Target, a putative restriction endonuclease domain-containing protein from Cyanobacteriota: MVTTPVKKLTFEEYLIYDDGSGFHYELVDGRLELMNPPTIQHFLIVAFLDTAFIAEIQRLSLPWLTFRETGTRTGKNKSRLTDLSVVTQEQARELIHASAVFELPPLLIVEVVSPDSIKRDYRYKRSEYAAVEIPEYWIVDPLKEKISVLWLEEGFYEETVFTGNQQVISRTFPELAITVDQVFSAGNL

Starting design, a 65-residue minibinder: LTKEEKAKLREIIKIGSRRFVKLMNEIVWDYKSNGGDSEETDEEMYDIYDEADVFFKSLFAYLDQ

Predicted complex (target, then binder):
């Protein structure tokens, strides 16, 4: 979006929206919000977590998949782009030939914080993901060198913060064996 | 309150907290779609989510004593 649209889009209009730019947008209450390209540090952190999750999925033979930069519908006319998501194979099968925007809650979402996403990740997405009942949400913050793991409890997230050499504790992957230092070291070449 | 009474009350409040979050999401969408959309409105709606989070958590903490 080069300019702020006058007309708001429905979710259905968003799914087919193409202005020819190649830019990625979120739908925020009918408005297209332009997403800045991530840094290489961001991609390296996401890749490390993706690899760790895939290893657990394969080890336990779970019927799950991971996706990077797919959409998640968080309201009637609201859709977020997620850095990394864990979904069931059934959820993915329904979208094999459709836009990759999940309308049923993923099992786990990861967002990697950048300077322009702090309020979006810590505040907006936190409330939106709770409202659509995503059971586990990670806020991976290389700026503050911490990982916040949020578990959905009675409509709101309970937060546990991990730092340093602490192992990140996941309810979705209870045997996951990675430390905060390992995650952020992956972002440093 | 007895242990049993606290458990019943906790269940009622649990249902209410889940319903509040879902209804707020629907109300925010309806409000913004009908011309109420502004940066100031966004901040107020998220302030309400934050206050509700604190409110319900304090109730659960009280009941867990």
């Amino acid at each position: 979006m080069v300019t702020t649209p006058v007309k708001k889009l429905t979710f259905e209009e968003y799914l087919i929206y193409d202005d020819g730019s190649g830019f990625h947008y979120e739908l925020v209450d009918g408005r297209l919000e332009l997403m800045n390209p991530p840094t290489i540090q961001h991609f390296l952190i996401v890749a490390f977590l993706d690899t760790a999750f895939i290893a657990e999925i394969q080890r336990l033979s779970l019927p799950w998949l991971t996706f990077r930069e797919t959409g998640t519908r968080t309201g009637k006319n609201k859709s977020r782009l997620t850095d990394l998501s864990v979904v069931t194979q059934e959820q993915a099968r329904e979208l094999i030939h459709a836009s990759a925007v999940f309308e049923l809650p993923p099992l786990l979402i990861v967002e990697v914080v950048s300077p322009d996403s702090i309020k979006r990740d810590y505040r907006y997405k936190r409330s939106e993901y709770a409202a659509v009942e995503i059971p586990e949400y990670w806020i991976v913050d290389p700026l503050k060198e911490k990982i916040s793991v949020l578990w959905l409890e009675e409509g709101f997230y309970e937060e546990t913060v991990f730092t340093g050499n602490q192992q990140v504790i996941s309810r979705t992957f209870p045997e996951l064996a990675i430390t905060v230092d390992q995650v952020f070291s992956a972002g440093n070449l | 309150l007895t242990k049993e009474e606290k458990a019943k009350l906790r269940e009622i409040i649990k249902i209410g907290s889940r319903r509040f979050v879902k209804l707020m999401n629907e109300i925010v969408w309806d409000y913004k779609s009908n011309g109420g959309d502004s940066e100031e409105t966004d901040e107020e709606m998220y302030d309400i989510y934050d206050e509700a989070d604190v409110f319900f958590k304090s109730l659960f903490a009280y009941l867990d004593q």

The site comprised a target helix spanning K119 to A131, a loop and strand from E154 to E158, and a flank that included D29, R31 and T74 to K78. Binder helix 1 ran from target E154 past F156 to this flank. Binder helix 2 presented acidic residues to target K119, R123 and R126, and aromatic residues to the target helix and F156. The structures and the effects of each mutation were computed rather than measured. Each variant was made from the working design, the best sequence up to that point.

E43A shortened a helix 2 glutamate that formed salt bridges with target K119 and R123 and a hydrogen bond with target Y124. Here the mutation kept predicted binding steady, and it was not retained. A43 made no persistent contact, suggesting that the glutamate's interactions had contributed little overall, as can happen when charge pairs compete with water.

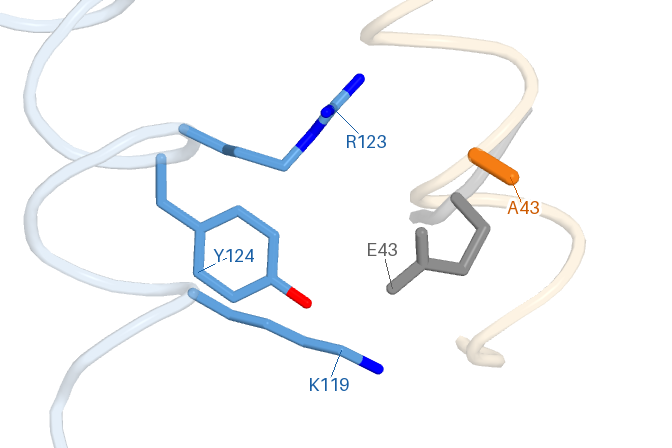
E43A is shown with the old side chain in gray, the new one in orange, and target K119, R123 and Y124 in blue. Here and below, any dashes link polar atoms that lie close in one sampled model; the discussion ignores those that don't recur across predictions.

N25Y replaced a helix 1 asparagine that hydrogen-bonded to the backbone of target T74. The predicted verdict was a gain, and the variant became the working design. Y25 lay against target S127, E128 and A131 and hydrogen-bonded to S127, while binder Y49 gained contact with target A130. In this background, the ring probably helped by covering more of the target helix.

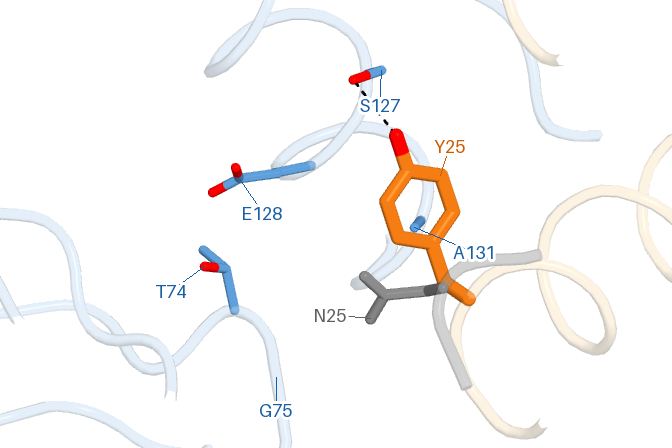
N25Y is shown with target T74, G75, S127, E128 and A131.

E43D and D47H altered two helix 2 residues that both paired with target R123; E43 also contacted target K119 and Y124. This variant was predicted to bind the target far worse and was set aside. The binder could not be placed reliably, so no new contacts could be assigned. Shortening one acid and removing another may have spoiled the match to this basic patch, although their effects were not separated.

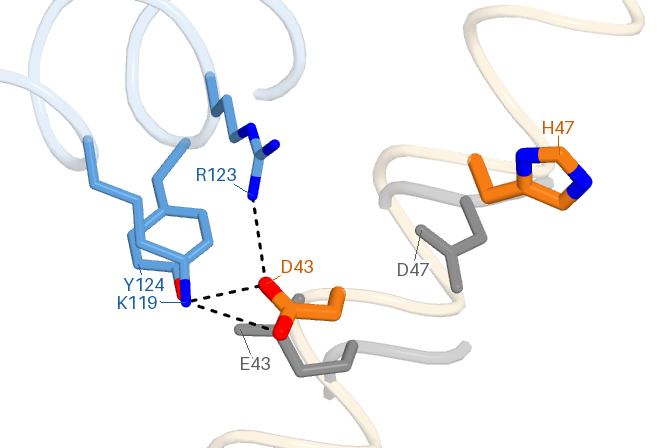
E43D and D47H are shown with target K119, R123 and Y124.

D30A removed a helix 1 carboxylate that had no persistent contact with the target. For predicted binding, the mutation was harmful, and binder D30 was kept. The alanine likewise made no contact, while binder K32 came close to the similarly charged target K78. A less favorable local charge balance was possible, but direct contacts did not explain the loss.

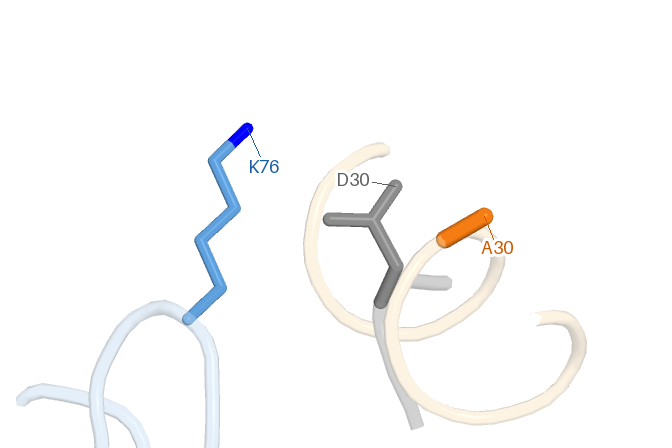
D30A is shown with target K76.

K32I replaced a helix 1 lysine that only grazed target D29. Against the working design, it was predicted to leave binding essentially unchanged and was not adopted. I32 had no lasting contact, consistent with a peripheral side chain that contributed little in either form.

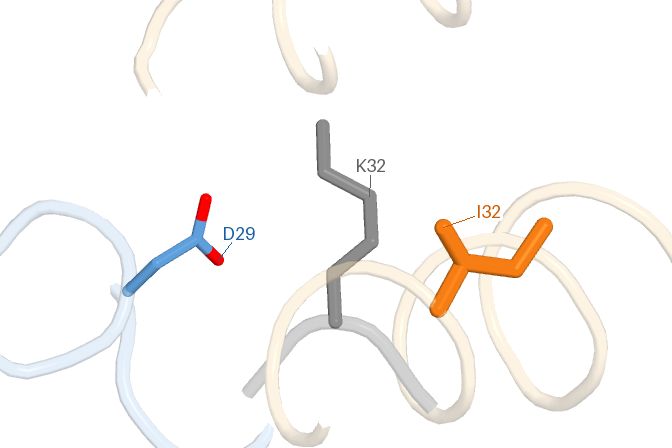
K32I is shown with target D29.

M24F and W29E changed two helix 1 residues, neither of which consistently touched the target in the working design. Here the pair raised predicted binding, and both were carried forward. F24 made no steady contact, and E29 sat near the like charge of target D29. Elsewhere, binder F20 gained packing against target F156, binder V21 reached target A130, and binder K22 hydrogen-bonded to the backbone of target A131, while Y25 lost its bond to target S127. The benefit may have come from a reseating of helix 1 and could not be assigned to either mutation alone.

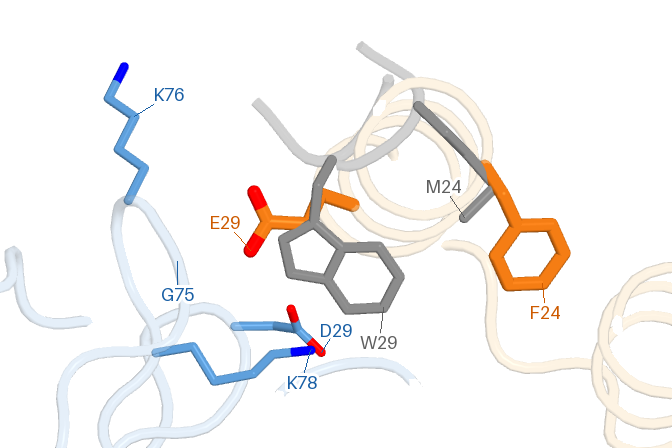
W29E and M24F are shown with target D29, G75, K76 and K78.

Y49Q and K57Q placed two glutamines in helix 2. Y49 had rested on target S127 and F156, while K57 had formed a salt bridge with target E158 and a hydrogen bond to the backbone of target Y157. The computed verdict was a large loss, and the pair was discarded. No reliable bound arrangement emerged. Removing an aromatic surface and a charge together plausibly weakened the hold around the target strand.

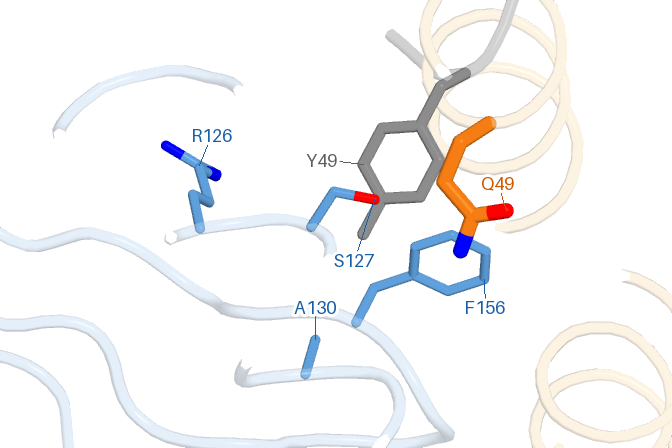
Y49Q is shown with target R126, S127, A130 and F156.

E43Y and K57W substituted aromatic rings for the glutamate paired with target K119 and R123 and the lysine paired with target E158. The variant was predicted to bind far worse and was not kept. Y43 lay against target Y124, and W57 contacted target E153, F156, Y157 and E158 while preserving the hydrogen bond to the Y157 backbone. Helix 1 lost contacts with target T74, A130 and A131. The added packing apparently failed to compensate for the lost charges or the altered fit.

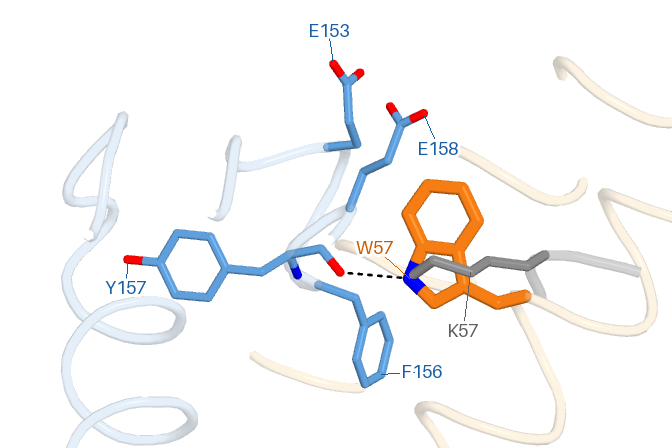
K57W is shown with target E153, F156, Y157 and E158.

D47V and F56Y changed a helix 2 aspartate that paired with target R123 and a phenylalanine that rested on target F156. For modelled binding, the combination was very harmful, and neither mutation was retained. Y56 still met target F156, whereas V47 scarcely reached target R123. Loss of the acid was a plausible cause, although a cost from the added hydroxyl could not be excluded.

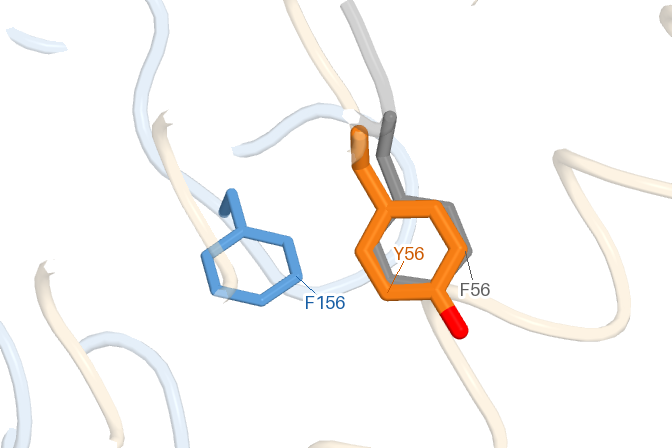
F56Y is shown with target F156.

D47Y replaced the same partner of target R123, this time alone. Against the working design, it was predicted to give a far poorer binder, so D47 stayed. Y47 found no stable contact, and salt bridges also disappeared between binder E43 and target K119 and R123, and between binder D53 and target R126. This suggested that position 47 influenced the wider charged face, in keeping with the losses in both double mutants that replaced it.

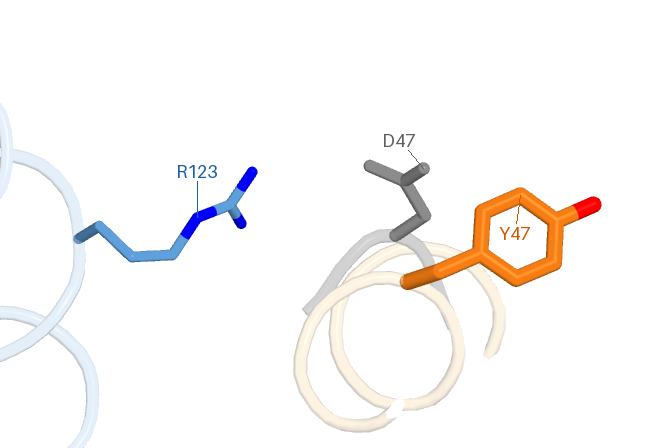
D47Y is shown with target R123.

K22H and D53L affected one residue in each helix. K22 had paired with target E133 and hydrogen-bonded to the backbone of target A131; D53 had paired with target R126 and touched target F156. Here the mutations sharply lowered predicted binding and were dropped. H22 preserved the backbone bond and L53 the packing, but both salt bridges were gone. Charge therefore seemed to matter at one or both positions.

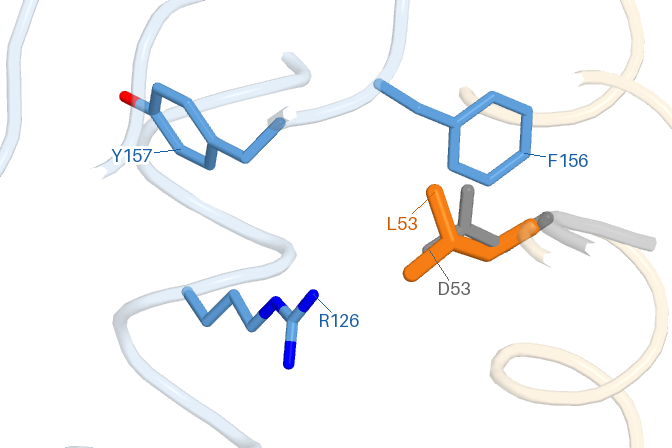
D53L is shown with target R126, F156 and Y157.

V54T introduced a hydroxyl at a helix 2 position with no regular target contact. The predicted verdict was neutral, and valine was kept. T54 also stayed off the interface, which probably explained why a polar residue of similar size was tolerated. A new salt bridge between binder E39 and target K119 brought no evident benefit.

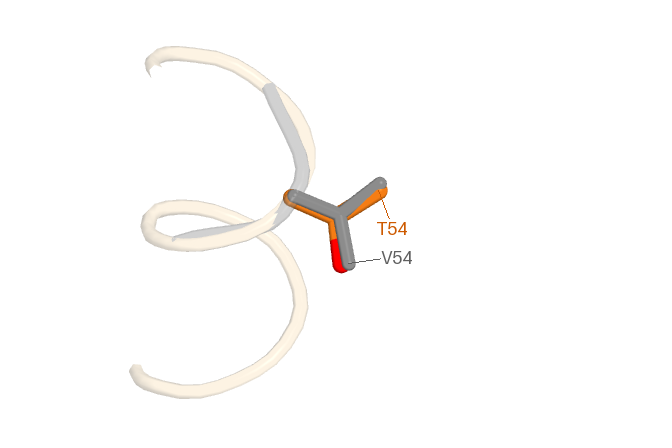
V54T is shown with no target residue near enough to be drawn.

Y46S removed a helix 2 ring that lay against target R123 and Y124. This variant was expected to bind the target worse and was not adopted. S46 only brushed target R123, Y124 and S127, and helix 1 lost several contacts while gaining one with target D29. Serine retained a hydroxyl but was probably too small to replace the ring's packing surface.

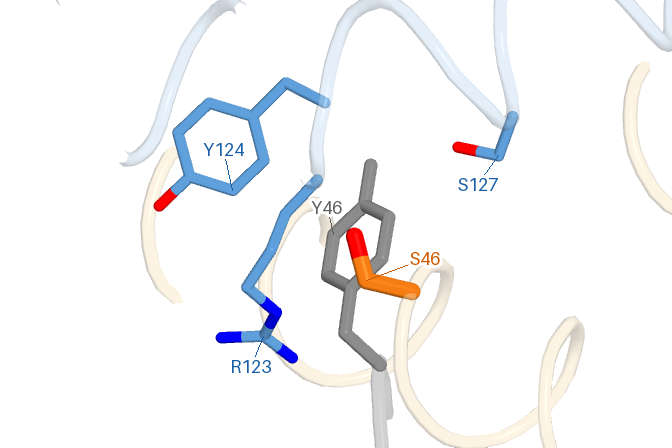
Y46S is shown with target R123, Y124 and S127.

Y25N restored the starting asparagine in place of a tyrosine that now touched target T74, E128 and A131 and hydrogen-bonded to the T74 backbone. For predicted binding, the reversion was strongly beneficial, and it entered the working design. N25 kept the backbone bond and the contacts with target E128 and A131. Binder E29 gained packing against target G75 and a hydrogen bond to the backbone of target K76, and binder R10 paired with target E154, although binder D47 and D50 lost their salt bridges to target R123. The preference at position 25 had thus reversed once F24 and E29 were present, perhaps because the smaller residue now let E29 settle against the target.

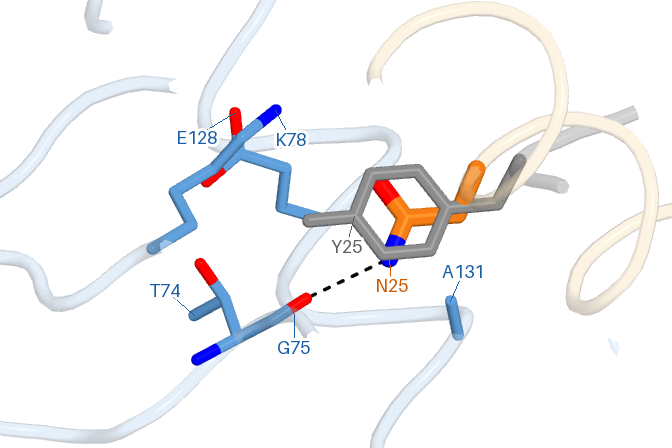
Y25N is shown with target T74, G75, K78, E128 and A131.

R10K and N25I changed the helix 1 arginine paired with target E154 and the asparagine bonded to the backbone of target T74. Against the working design, the pair was predicted to give a poorer binder and was set aside. K10 made no lasting contact, and I25 packed against target S127, E128 and A131 without the backbone bond. Unlike asparagine and tyrosine, isoleucine has no side-chain hydrogen-bonding group, which may have contributed, although this variant alone did not separate the mutations.

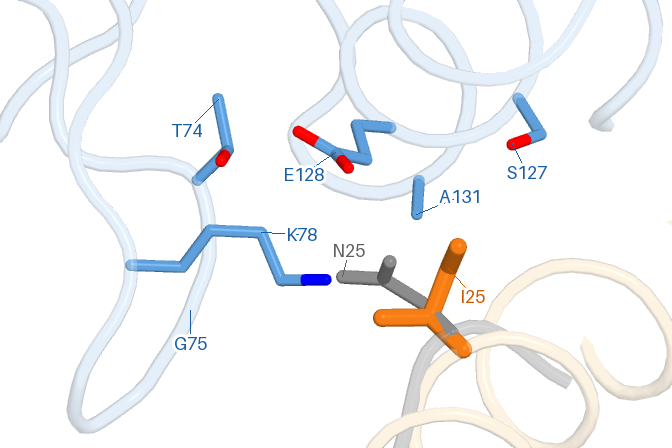
N25I is shown with target T74, G75, K78, S127, E128 and A131.

R10T and E29K replaced the same arginine and reversed the charge of a glutamate that touched target D29, G75 and K76 and hydrogen-bonded to the backbone of target K76 and N77. Here the mutations lowered predicted binding, and neither was kept. T10 had no steady contact, and K29 only skimmed target D29 despite their opposite charges. The glutamate's ability to accept backbone hydrogen bonds may have outweighed its nearness to another acid, though the threonine could also have contributed.

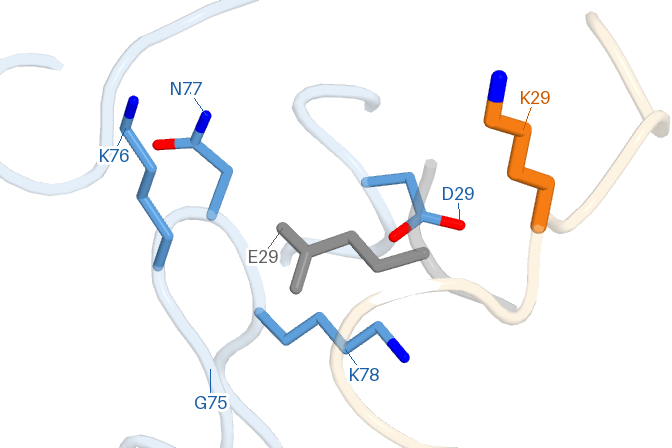
E29K is shown with target D29, G75, K76, N77 and K78.

R10K alone preserved the positive charge of the residue paired with target E154. The computed verdict was neutral, and arginine was retained. K10 lost the salt bridge, but binder R18 formed one with target E154, possibly compensating. This result pointed to N25I as the likely source of the loss when the two were combined.

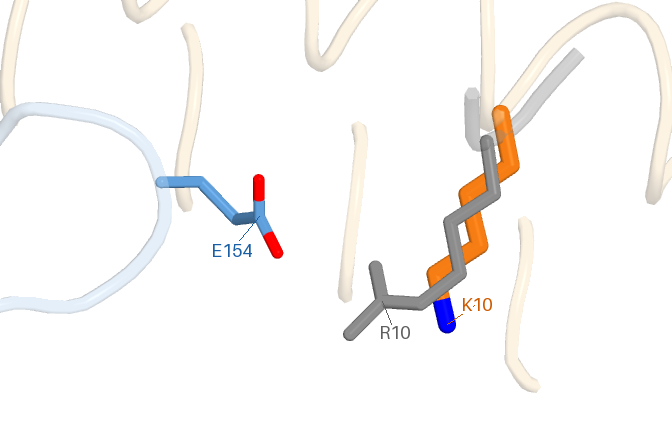
R10K is shown with target E154.

The best design overall differed from the start by M24F and W29E and was predicted to bind far better, with a confidently modelled interface: LTKEEKAKLREIIKIGSRRFVKLFNEIVEDYKSNGGDSEETDEEMYDIYDEADVFFKSLFAYLDQ

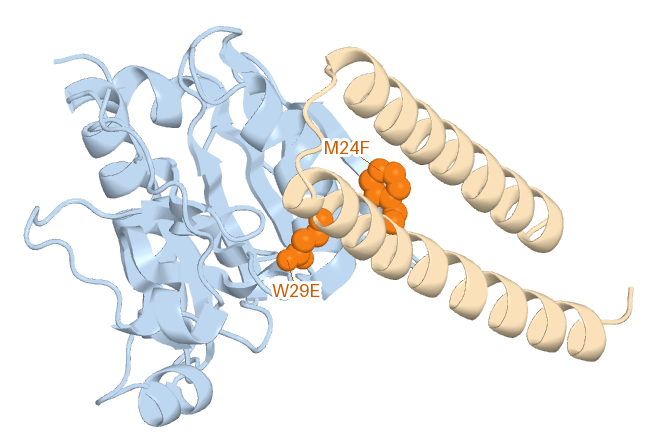
The final complex is shown with the target in pale blue, the binder in pale orange, and the side chains changed by M24F and W29E as orange spheres.

Taken together, the predictions favored a binder that surrounded target F156 with hydrophobic side chains, here F20, V21, Y49 and F56, and laid the ring of Y46 against target R123 and Y124. They also favored polar side chains that reached the target backbone: binder K22 to target A131, binder N25 to target T74, binder E29 to target K76 and N77, and binder K57 to target Y157. The two lysines also complemented target E133 and E158, respectively. Asparagine was preferred at position 25 in combination with F24 and E29, whereas tyrosine had been preferred without them.

On helix 2, the predictions favored keeping aspartate at position 47, although its salt bridge was absent from the final model. Support for binder K22, E29, Y49, D53 and K57 came only from paired mutations. Single substitutions at binder positions 10, 32, 43 and 54 were tolerated, but removing binder D30 was costly despite its lack of contacts. The changes to avoid were shrinking the interface tyrosines of helix 2, placing isoleucine at position 25, and trading complementary charges for hydrophobic bulk.